# Antibody variants against a dioxygenase ferredoxin subunit

A phenylalanine on a β-strand was the most distinctive residue of the site, an aromatic side chain among polar and charged loops. The target was the 3-phenylpropionate/cinnamic acid dioxygenase ferredoxin subunit from Betaproteobacteria, and the binder was an antibody Fv.

Target sequence: MALHKVCKVGDVPEGGCFRAEVDGMPALAVFHVDQGYFVMNDTCSHGEASLSEGEIEDGQVECPWHNARFCIKTGEALTFPAVEPQKVYRIKLVDDDIMVEE

Starting design: VH: QVQLQESGPGLVKPSETLSLTCTVSGFSSNDDWDHWVRQAPGKGLEWLGVIFNDIQERYNTPFTSRLTISVDTSKNQFSLKLSSVTAADTAVYYCARGNPIEGEHWGQGTLVTVSS VL: EIVLTQSPDFQSVTPKEKVTITCRASQSVSNKLHWYQQKPDQSPKLLIKHVSTLESGIPSRFSGSGSGTDFTLTINSLEAEDAATYYCQQSRGLRNTFGQGTKLEIK

Predicted complex (target, then binder):
Amino acid sequence: MALHKVCKVGDVPEGGCFRAEVDGMPALAVFHVDQGYFVMNDTCSHGEASLSEGEIEDGQVECPWHNARFCIKTGEALTFPAVEPQKVYRIKLVDDDIMVEE
Amino acid sequence: QVQLQESGPGLVKPSETLSLTCTVSGFSSNDDWDHWVRQAPGKGLEWLGVIFNDIQERYNTPFTSRLTISVDTSKNQFSLKLSSVTAADTAVYYCARGNPIEGEHWGQGTLVTVSS
Amino acid sequence: EIVLTQSPDFQSVTPKEKVTITCRASQSVSNKLHWYQQKPDQSPKLLIKHVSTLESGIPSRFSGSGSGTDFTLTINSLEAEDAATYYCQQSRGLRNTFGQGTKLEIK
């Protein structure tokens, strides 16, 4: 599996999200919640909205265009109109770099 | 009540791979972080690494090239593989689980001796 | 890497005495500092999490204080069963670290 550098841990505010641009990949949303880092596709699976611009509460992110919520840790679609999960990525922390596996 | 137990060989030859398994019993959520910690005889605790749901892993700096932590959710187990061992890797090895990143539950530990 | 330095390394103590153990971090760990007790031939046991929160079942003679880089574990009236090695641990950084330990023995 190929590893891609997404960002540094310092780029992601605690309790927040950072939108990352990675060559050869869709835009990624990087979350820092519960002392962990979690990466999913930034484009909401229901629409074209950016999840990195959504509100974060109780380990969930809300799509800013629709009232759809996803579990940050698993990508699970939690509320209608979302029915498809977000793609989540397996990550490795190498020094201060957040790496994803494709 | 969550309980953890380490298992694996107590003796490993130099240059070989140390392999241990931690079996978790009792209910645990998807939000638990699974740690490995070791303690050389007469020494302090040394954190080795952690894995969360086969999604995120972190390793202590000296071990990044030699250590792999993995999860088998179907067996409620997580494992440690430490390659190229030397006598300096002789220690009691503990598995631990916390939520979030804290060792609230510990196994009893297993002594692994690296010797010819 | 965040280094935790405990003081003292060793202390011989008399029952009923007040004991303090300090932990100094090389950089701020906010409130992500925890204390463990380890008795001979046993697994570590979490005593205090997040500086000052006692775990369930831990006697009230144990307390923790501090913030940022300087932390203290206090045992207000030492009992014989408190003879053990004590470790601080931080979970603020990417990699957890332990202090080197403080061994308490009974005189």
């Amino acid at each position: 599996m190929a590893l891609h550098k997404v960002c540094k841990v310092g780029d992601v505010p605690e309790g927040g999200c950072f939108r990352a641009e990675v060559d050869g990949m869709p835009a990624l949303a990087v979350f820092h919640v519960d002392q962990g880092y979690f990466v999913m596709n930034d484009t909401c699976s229901h629409g074209e909205a950016s999840l990195s611009e959504g509100e974060i509460e109780d380990g969930q992110v809300e799509c800013p265009w629709h009232n759809a919520r996803f579990c940050i840790k698993t990508g699970e679609a939690l509320t209608f109109p979302a029915v498809e999960p977000q793609k989540v990525y397996r990550i490795k922390l190498v020094d201060d770099d957040i790496m994803v596996e494709e | 009540q969550v309980q953890l137990q380490e298992s694996g060989p107590g003796l490993v030859k130099p240059s070989e791979t140390l392999s241990l398994t931690c079996t978790v019993s009792g209910f645990s959520s998807n939000d638990d972080w699974d740690h490995w910690v070791r303690q050389a005889p007469g020494k302090g605790l040394e954190w080795l690494g952690v894995i969360f749901n086969d999604i995120q892993e972190r390793y202590n700096t000296p071990f990044t090239s030699r250590l792999t932590i993995s999860v088998d959710t179907s067996k409620n187990q997580f494992s440690l593989k430490l390659s190229s061992v030397t006598a300096a890797d002789t220690a009691v090895y503990y598995c631990a689980r916390g939520n979030p990143i804290e060792g609230e539950h510990w196994g009893q530990g297993t002594l692994v001796t690296v010797s010819s | 890497e965040i280094v935790l330095t405990q003081s003292p390394d060793f202390q011989s103590v008399t029952p009923k005495e007040k004991v303090t153990i300090t932990c100094r971090a090389s950089q701020s760990v906010s409130n992500k500092l925890h204390w463990y007790q380890q008795k001979p031939d046993q697994s570590p046991k979490l005593l205090i999490k997040h500086v000052s929160t006692l775990e369930s079942g831990i006697p009230s003679r144990f307390s923790g204080s501090g913030s940022g880089t300087d932390f203290t574990l206090t045992i207000n009236s030492l009992e014989a069963e408190d003879a053990a090695t004590y470790y601080c641990q931080q979970s603020r950084g990417l990699r957890n670290t332990f202090g080197q330990g403080t061994k308490l023995e009974i005189k």

All structures and outcomes described here were computed, and none was measured. Residues are numbered sequentially along each chain, without an antibody numbering scheme. Each design was made from the best design so far and compared with it.

## CDR-H2 along the target strands

The first design combined heavy-chain R58E with light-chain R92Q. R58, in CDR-H2, had hydrogen-bonded to the backbone of target Q35 and rested against target L93, while R92, in CDR-L3, had no steady contact. As modeled, the pair appeared to impair binding, and the starting design was retained. The variant could not be placed on the target with confidence. Glutamate cannot donate arginine's hydrogen bond, which may have mattered, but the effects of the swaps were not separated.

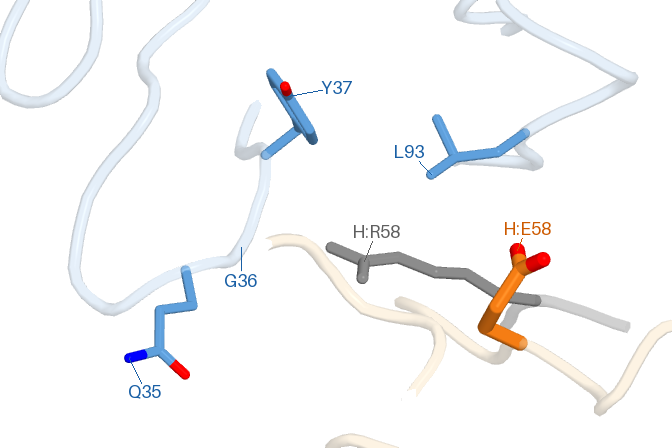
Heavy-chain R58E is shown with the old side chain in gray, the new one in orange and target Q35, G36, Y37 and L93 in blue. Throughout, dashed lines are the polar contacts of just the one model drawn; a bond that most other predictions lack is treated as absent in the text.

Heavy-chain Q56W replaced a glutamine that hydrogen-bonded to the backbone of target Y37 and lay against target Y37 and I91. In the prediction, this mutant looked like a large step backward. No reliable binding geometry emerged, possibly because the rigid indole was too bulky for the space between the target strands.

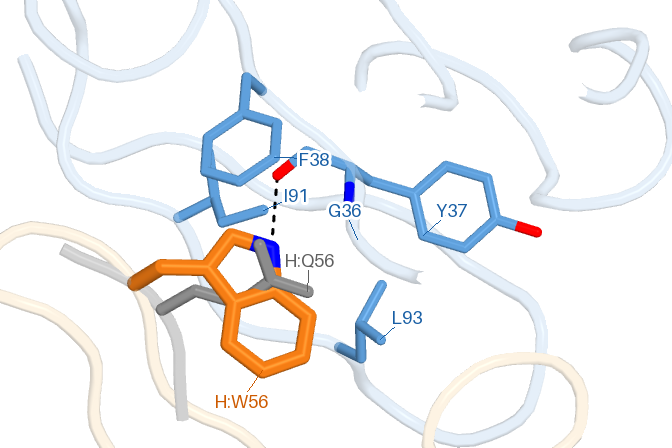
Heavy-chain Q56W is shown with target G36, Y37, F38, I91 and L93.

Heavy-chain Q56M changed the same glutamine and came with light-chain L94A, which shortened a CDR-L3 leucine touching target V9. With these swaps, the target was predicted to be held more tightly, and this became the best design so far. M56 lost the hydrogen bond but fitted against target G36, F38 and I91, while A94 still reached target V9. A flexible, nonpolar side chain plausibly suited this hydrophobic patch, although the gain could not be assigned to either swap alone.

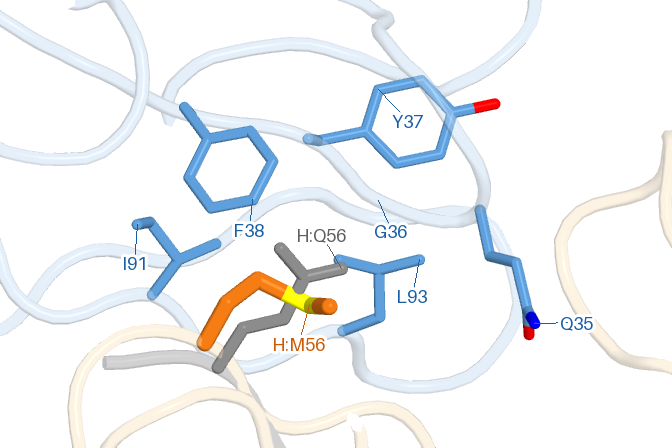
Heavy-chain Q56M is shown with target Q35, G36, Y37, F38, I91 and L93.

Heavy-chain E57D shortened a glutamate that formed a salt bridge with target R90 and backbone hydrogen bonds with target I91 and L93. It also lay against target K92 and near the like charge of target E101. Relative to the best design so far, the swap was predicted to be detrimental to binding. D57 kept the salt bridge and the bond to I91 but lost the L93 and K92 contacts. The longer side chain probably allowed fuller pairing with the strand. Neither relief from the nearby negative charge nor new packing of heavy-chain I55 on target F38 appeared to compensate.

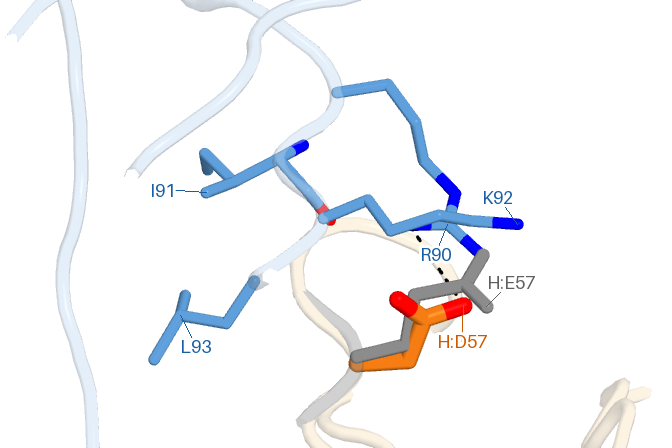
Heavy-chain E57D is shown with target R90, I91, K92 and L93.

Heavy-chain M56L replaced the methionine lying against target G36, F38 and I91. When modeled, it appeared to impair binding severely, and its contacts could not be assigned reliably. Hydrophobicity alone therefore seemed insufficient. Given that glutamine and methionine were accommodated while leucine and tryptophan fared poorly, the space probably suited a slender, flexible chain.

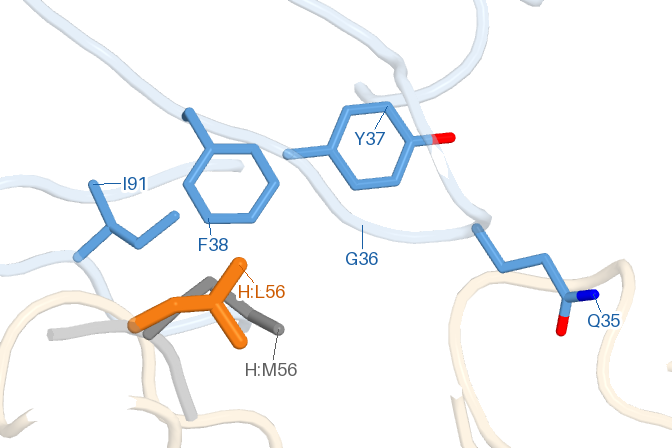
Heavy-chain M56L is shown with target Q35, G36, Y37, F38 and I91.

The next design paired the heavy-chain swaps D54L and E102M. D54 had made a salt bridge and a backbone hydrogen bond with target R90, whereas E102, in CDR-H3, only grazed target Q35. The double mutant looked like a step backward in predicted binding. L54 scarcely reached R90 and M102 remained marginal at Q35, although heavy-chain I55 gained contact with target F38. Losing the polar contacts with R90 was a plausible cause, but a cost from E102M could not be excluded.

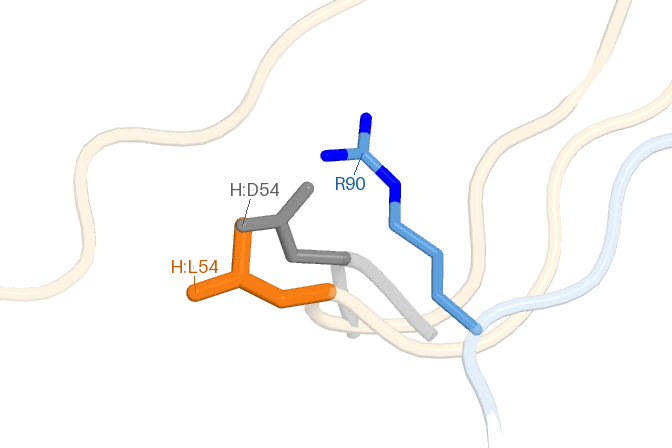
Heavy-chain D54L is shown with target R90.

Heavy-chain I55T was combined with light-chain S30R. The I55 backbone had hydrogen-bonded to that of target I91, and S30, in CDR-L1, had brushed target E14. With this pair, the target was expected to be held far more weakly. The model settled on no dependable arrangement of the complex. A smaller, more polar residue at heavy-chain position 55 may have supported the strand pairing less well, though the light-chain swap could also have contributed.

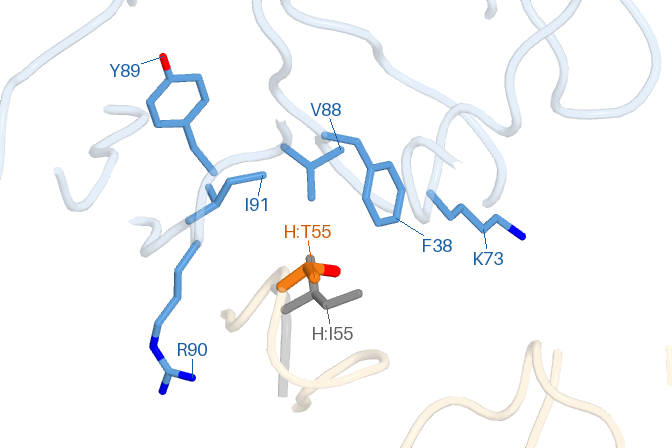
Heavy-chain I55T is shown with target F38, K73, V88, Y89, R90 and I91.

Heavy-chain I55N changed only that isoleucine opposite target I91. It was predicted to be strongly detrimental relative to the best design so far, and the position of the antibody became uncertain. Asparagine can make the same backbone bond, so the result pointed to the side chain. Isoleucine favors an extended backbone and offers a nonpolar surface near target F38, and either property may have been missed.

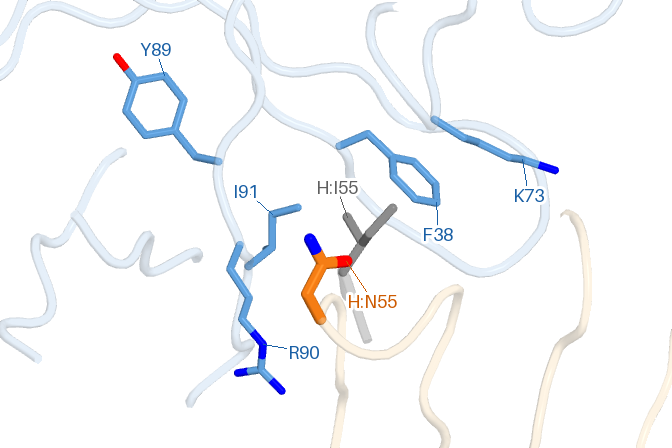
Heavy-chain I55N, laid onto the earlier design's pose, is shown with target F38, K73, Y89, R90 and I91.

Heavy-chain I55Y placed an aromatic ring at the same backbone-paired position. As modeled, it appeared to impair binding greatly, and no trustworthy contacts were obtained. Together with the threonine and asparagine designs, this suggested a preference for a compact aliphatic residue, with tyrosine probably too large.

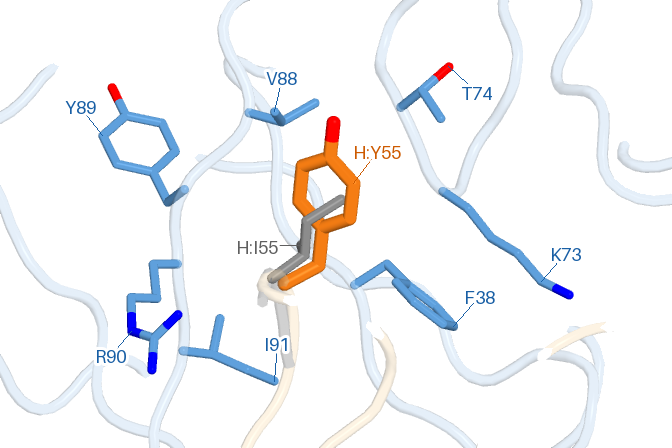
Heavy-chain I55Y is shown with target F38, K73, T74, V88, Y89, R90 and I91.

## The aromatic residues of the heavy chain

Heavy-chain F52Q was paired with light-chain R92S. F52, in CDR-H2, had rested on target F38 and K73, and in the best design so far R92 formed a salt bridge with target E14. The computed mutant looked like a large step backward and lacked a well-defined binding mode. Removal of the ring beside F38 was a likely contributor, although this design did not isolate it.

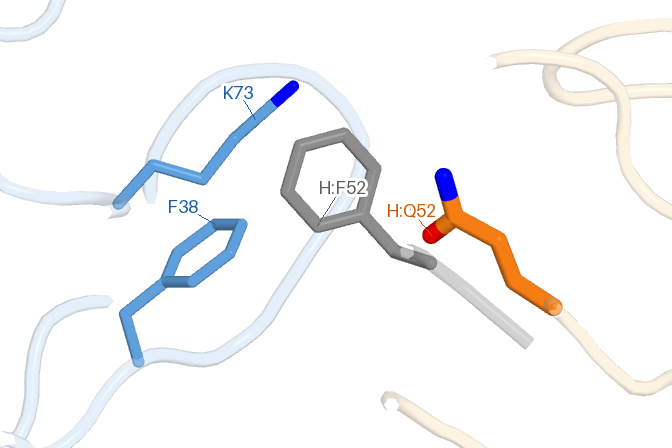
Heavy-chain F52Q is shown with target F38 and K73.

The heavy-chain swaps W33V and P100L altered CDR-H1 and CDR-H3 together. W33 had covered target D34, Q35, G36 and F38, while P100 lay against D34 and Q35 and made a backbone hydrogen bond to Q35. With both swaps, the target was predicted to be held much more weakly. The complex was too uncertain for its contacts to be read. Valine could hardly cover the same area as tryptophan, and losing proline may have loosened CDR-H3, so either change could have been responsible.

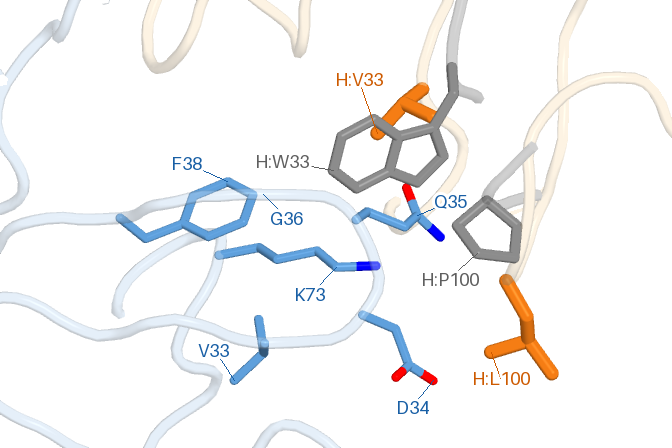
Heavy-chain W33V and P100L are shown with target V33, D34, Q35, G36, F38 and K73.

Heavy-chain F52D, made alone, put an acid in place of the ring touching target F38 and K73. Compared with the best design so far, it was predicted to be highly detrimental to binding. No convincing placement resulted. Aspartate could in principle pair with K73, but the ring's packing against F38 and the lysine's hydrocarbon stem was probably worth more.

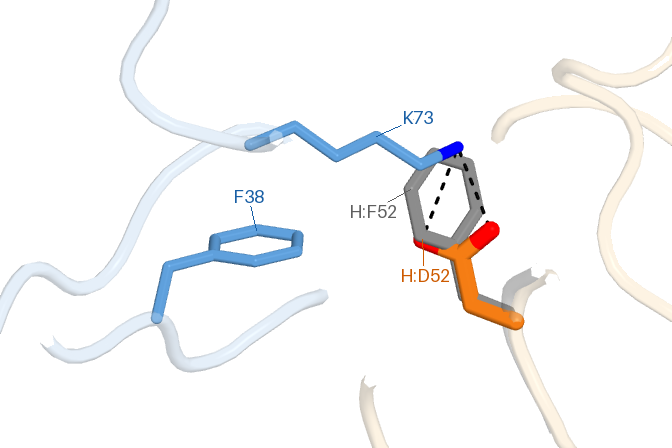
Heavy-chain F52D is shown with target F38 and K73.

Heavy-chain Y59K replaced a CDR-H2 tyrosine that lay against target K92. The modeled swap appeared to impair binding severely and left the antibody's orientation unresolved. The likely reason was that it removed a flat packing surface while putting a positive charge beside the target lysine.

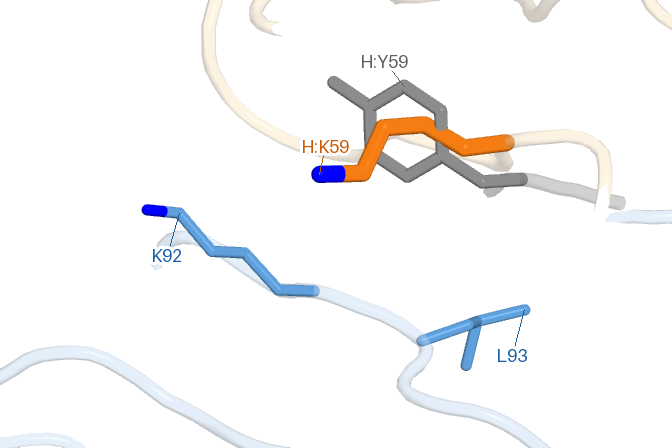
Heavy-chain Y59K is shown with target K92 and L93.

## CDR-H3 and the charged rim

Heavy-chain G98N added a side chain at a CDR-H3 position that had no steady contact with the target. The mutant looked like a large improvement in predicted binding and became the best design so far. N98 hydrogen-bonded to target Q35, and heavy-chain H35 now did so too. In CDR-H2, I55 gained packing against target F38, and M56 against target L93. The small amide probably gave Q35 a complementary polar partner and helped the neighboring loops to settle.

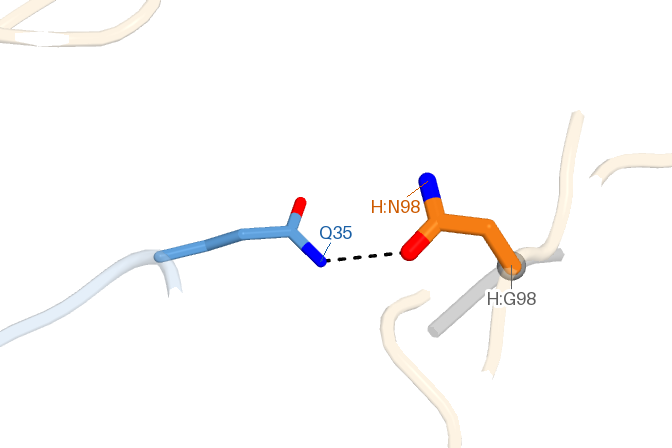
Heavy-chain G98N is shown with target Q35.

Heavy-chain D54R and light-chain R92N then replaced residues that formed salt bridges with target R90 and E14, respectively. With these swaps, the target was expected to be held about equally tightly, and they were not carried forward. R54 kept the backbone hydrogen bond to R90, while N92 only skimmed target E14 and H32. The lost salt bridges thus seemed dispensable in this design, perhaps because water competes well for exposed charges, although offsetting effects remained possible.

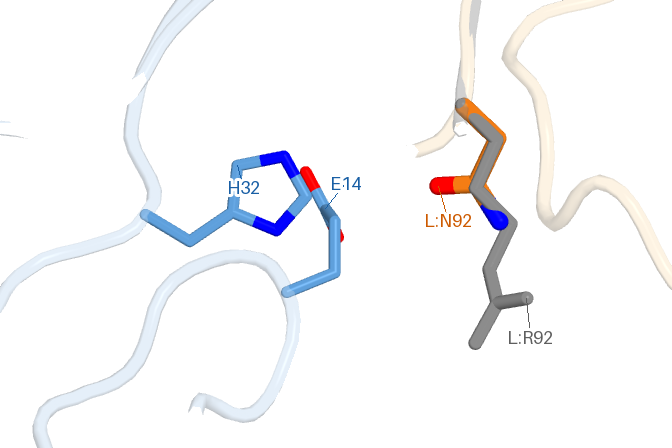
Light-chain R92N is shown with target E14 and H32.

Heavy-chain N98L was combined with light-chain S30N. N98 had hydrogen-bonded to target Q35, and S30 had made only glancing contact with target E14. Relative to the best design so far, the pair was predicted to be strongly detrimental. N30 gained a hydrogen bond to E14, but L98 hardly met Q35, and heavy-chain M56 lost its contact with target L93. Leucine is close to asparagine in size but has no side-chain donor or acceptor. In light of G98N, the missing bond to Q35 was the likelier cause, though the swaps were not tested separately.

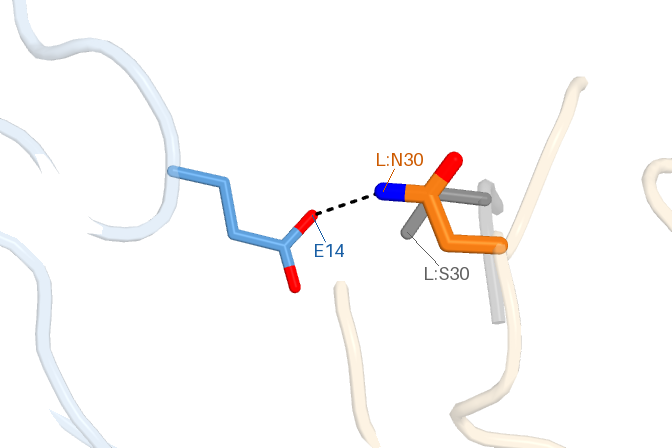
Light-chain S30N is shown with target E14.

The heavy-chain swaps D31W, in CDR-H1, and D54Q replaced acids paired with target K73 and R90, respectively. D31 had also sat near the like charge of target D34. In the model, this mutant looked like a step backward and was not kept. W31 lay against target C71, K73 and T74, and Q54 retained the backbone hydrogen bond to R90 without the salt bridge. Since the D54R design had tolerated a similar loss, the new tryptophan packing may have been a poor exchange for the charge pair with K73, but neither swap was isolated.

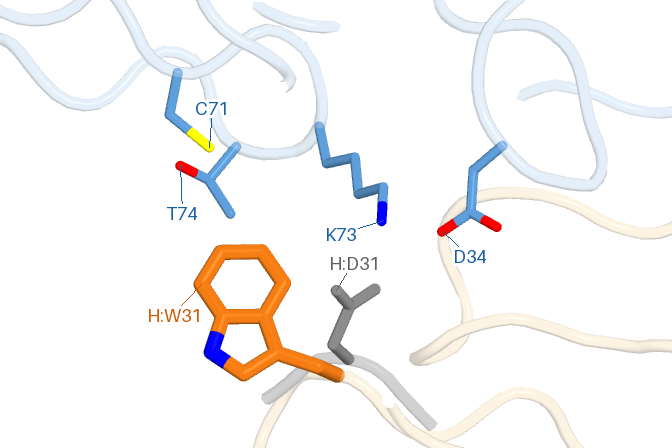
Heavy-chain D31W is shown with target D34, C71, K73 and T74.

## The whole interface

The best design overall carried heavy-chain Q56M and G98N with light-chain L94A. It ranked far above the starting design, and its interface was predicted with confidence.

Final design: VH: QVQLQESGPGLVKPSETLSLTCTVSGFSSNDDWDHWVRQAPGKGLEWLGVIFNDIMERYNTPFTSRLTISVDTSKNQFSLKLSSVTAADTAVYYCARNNPIEGEHWGQGTLVTVSS VL: EIVLTQSPDFQSVTPKEKVTITCRASQSVSNKLHWYQQKPDQSPKLLIKHVSTLESGIPSRFSGSGSGTDFTLTINSLEAEDAATYYCQQSRGARNTFGQGTKLEIK

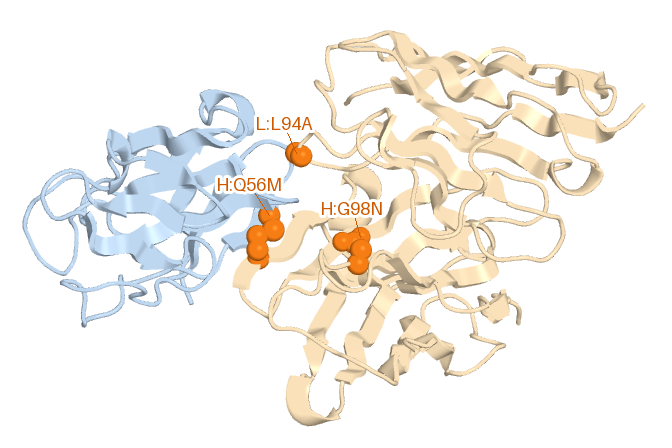
The whole final complex is shown with the target in pale blue, the binder in pale orange and the side chains that differ from the start as orange spheres.

The predictions favored a binder whose CDR-H2 backbone paired with the target strand at I91 and L93. Along the heavy chain, this worked best with a compact aliphatic isoleucine at 55, a flexible methionine at 56 and a full-length glutamate at 57. The favored design also kept aromatic heavy-chain residues, F52 against target F38 and Y59 against target K92, and offered target Q35 a small polar partner in heavy-chain N98.

Heavy-chain D31, W33, R58 and P100 seemed worth keeping, although each was changed only alongside another residue. Alanine sufficed at light-chain position 94, and the salt bridges of heavy-chain D54 and light-chain R92 appeared less important. On the heavy chain, the predictions argued against polar or aromatic residues at 55, leucine or tryptophan at 56, a shorter acid at 57, charges in place of the rings at 52 and 59, and a residue at 98 unable to hydrogen-bond with target Q35.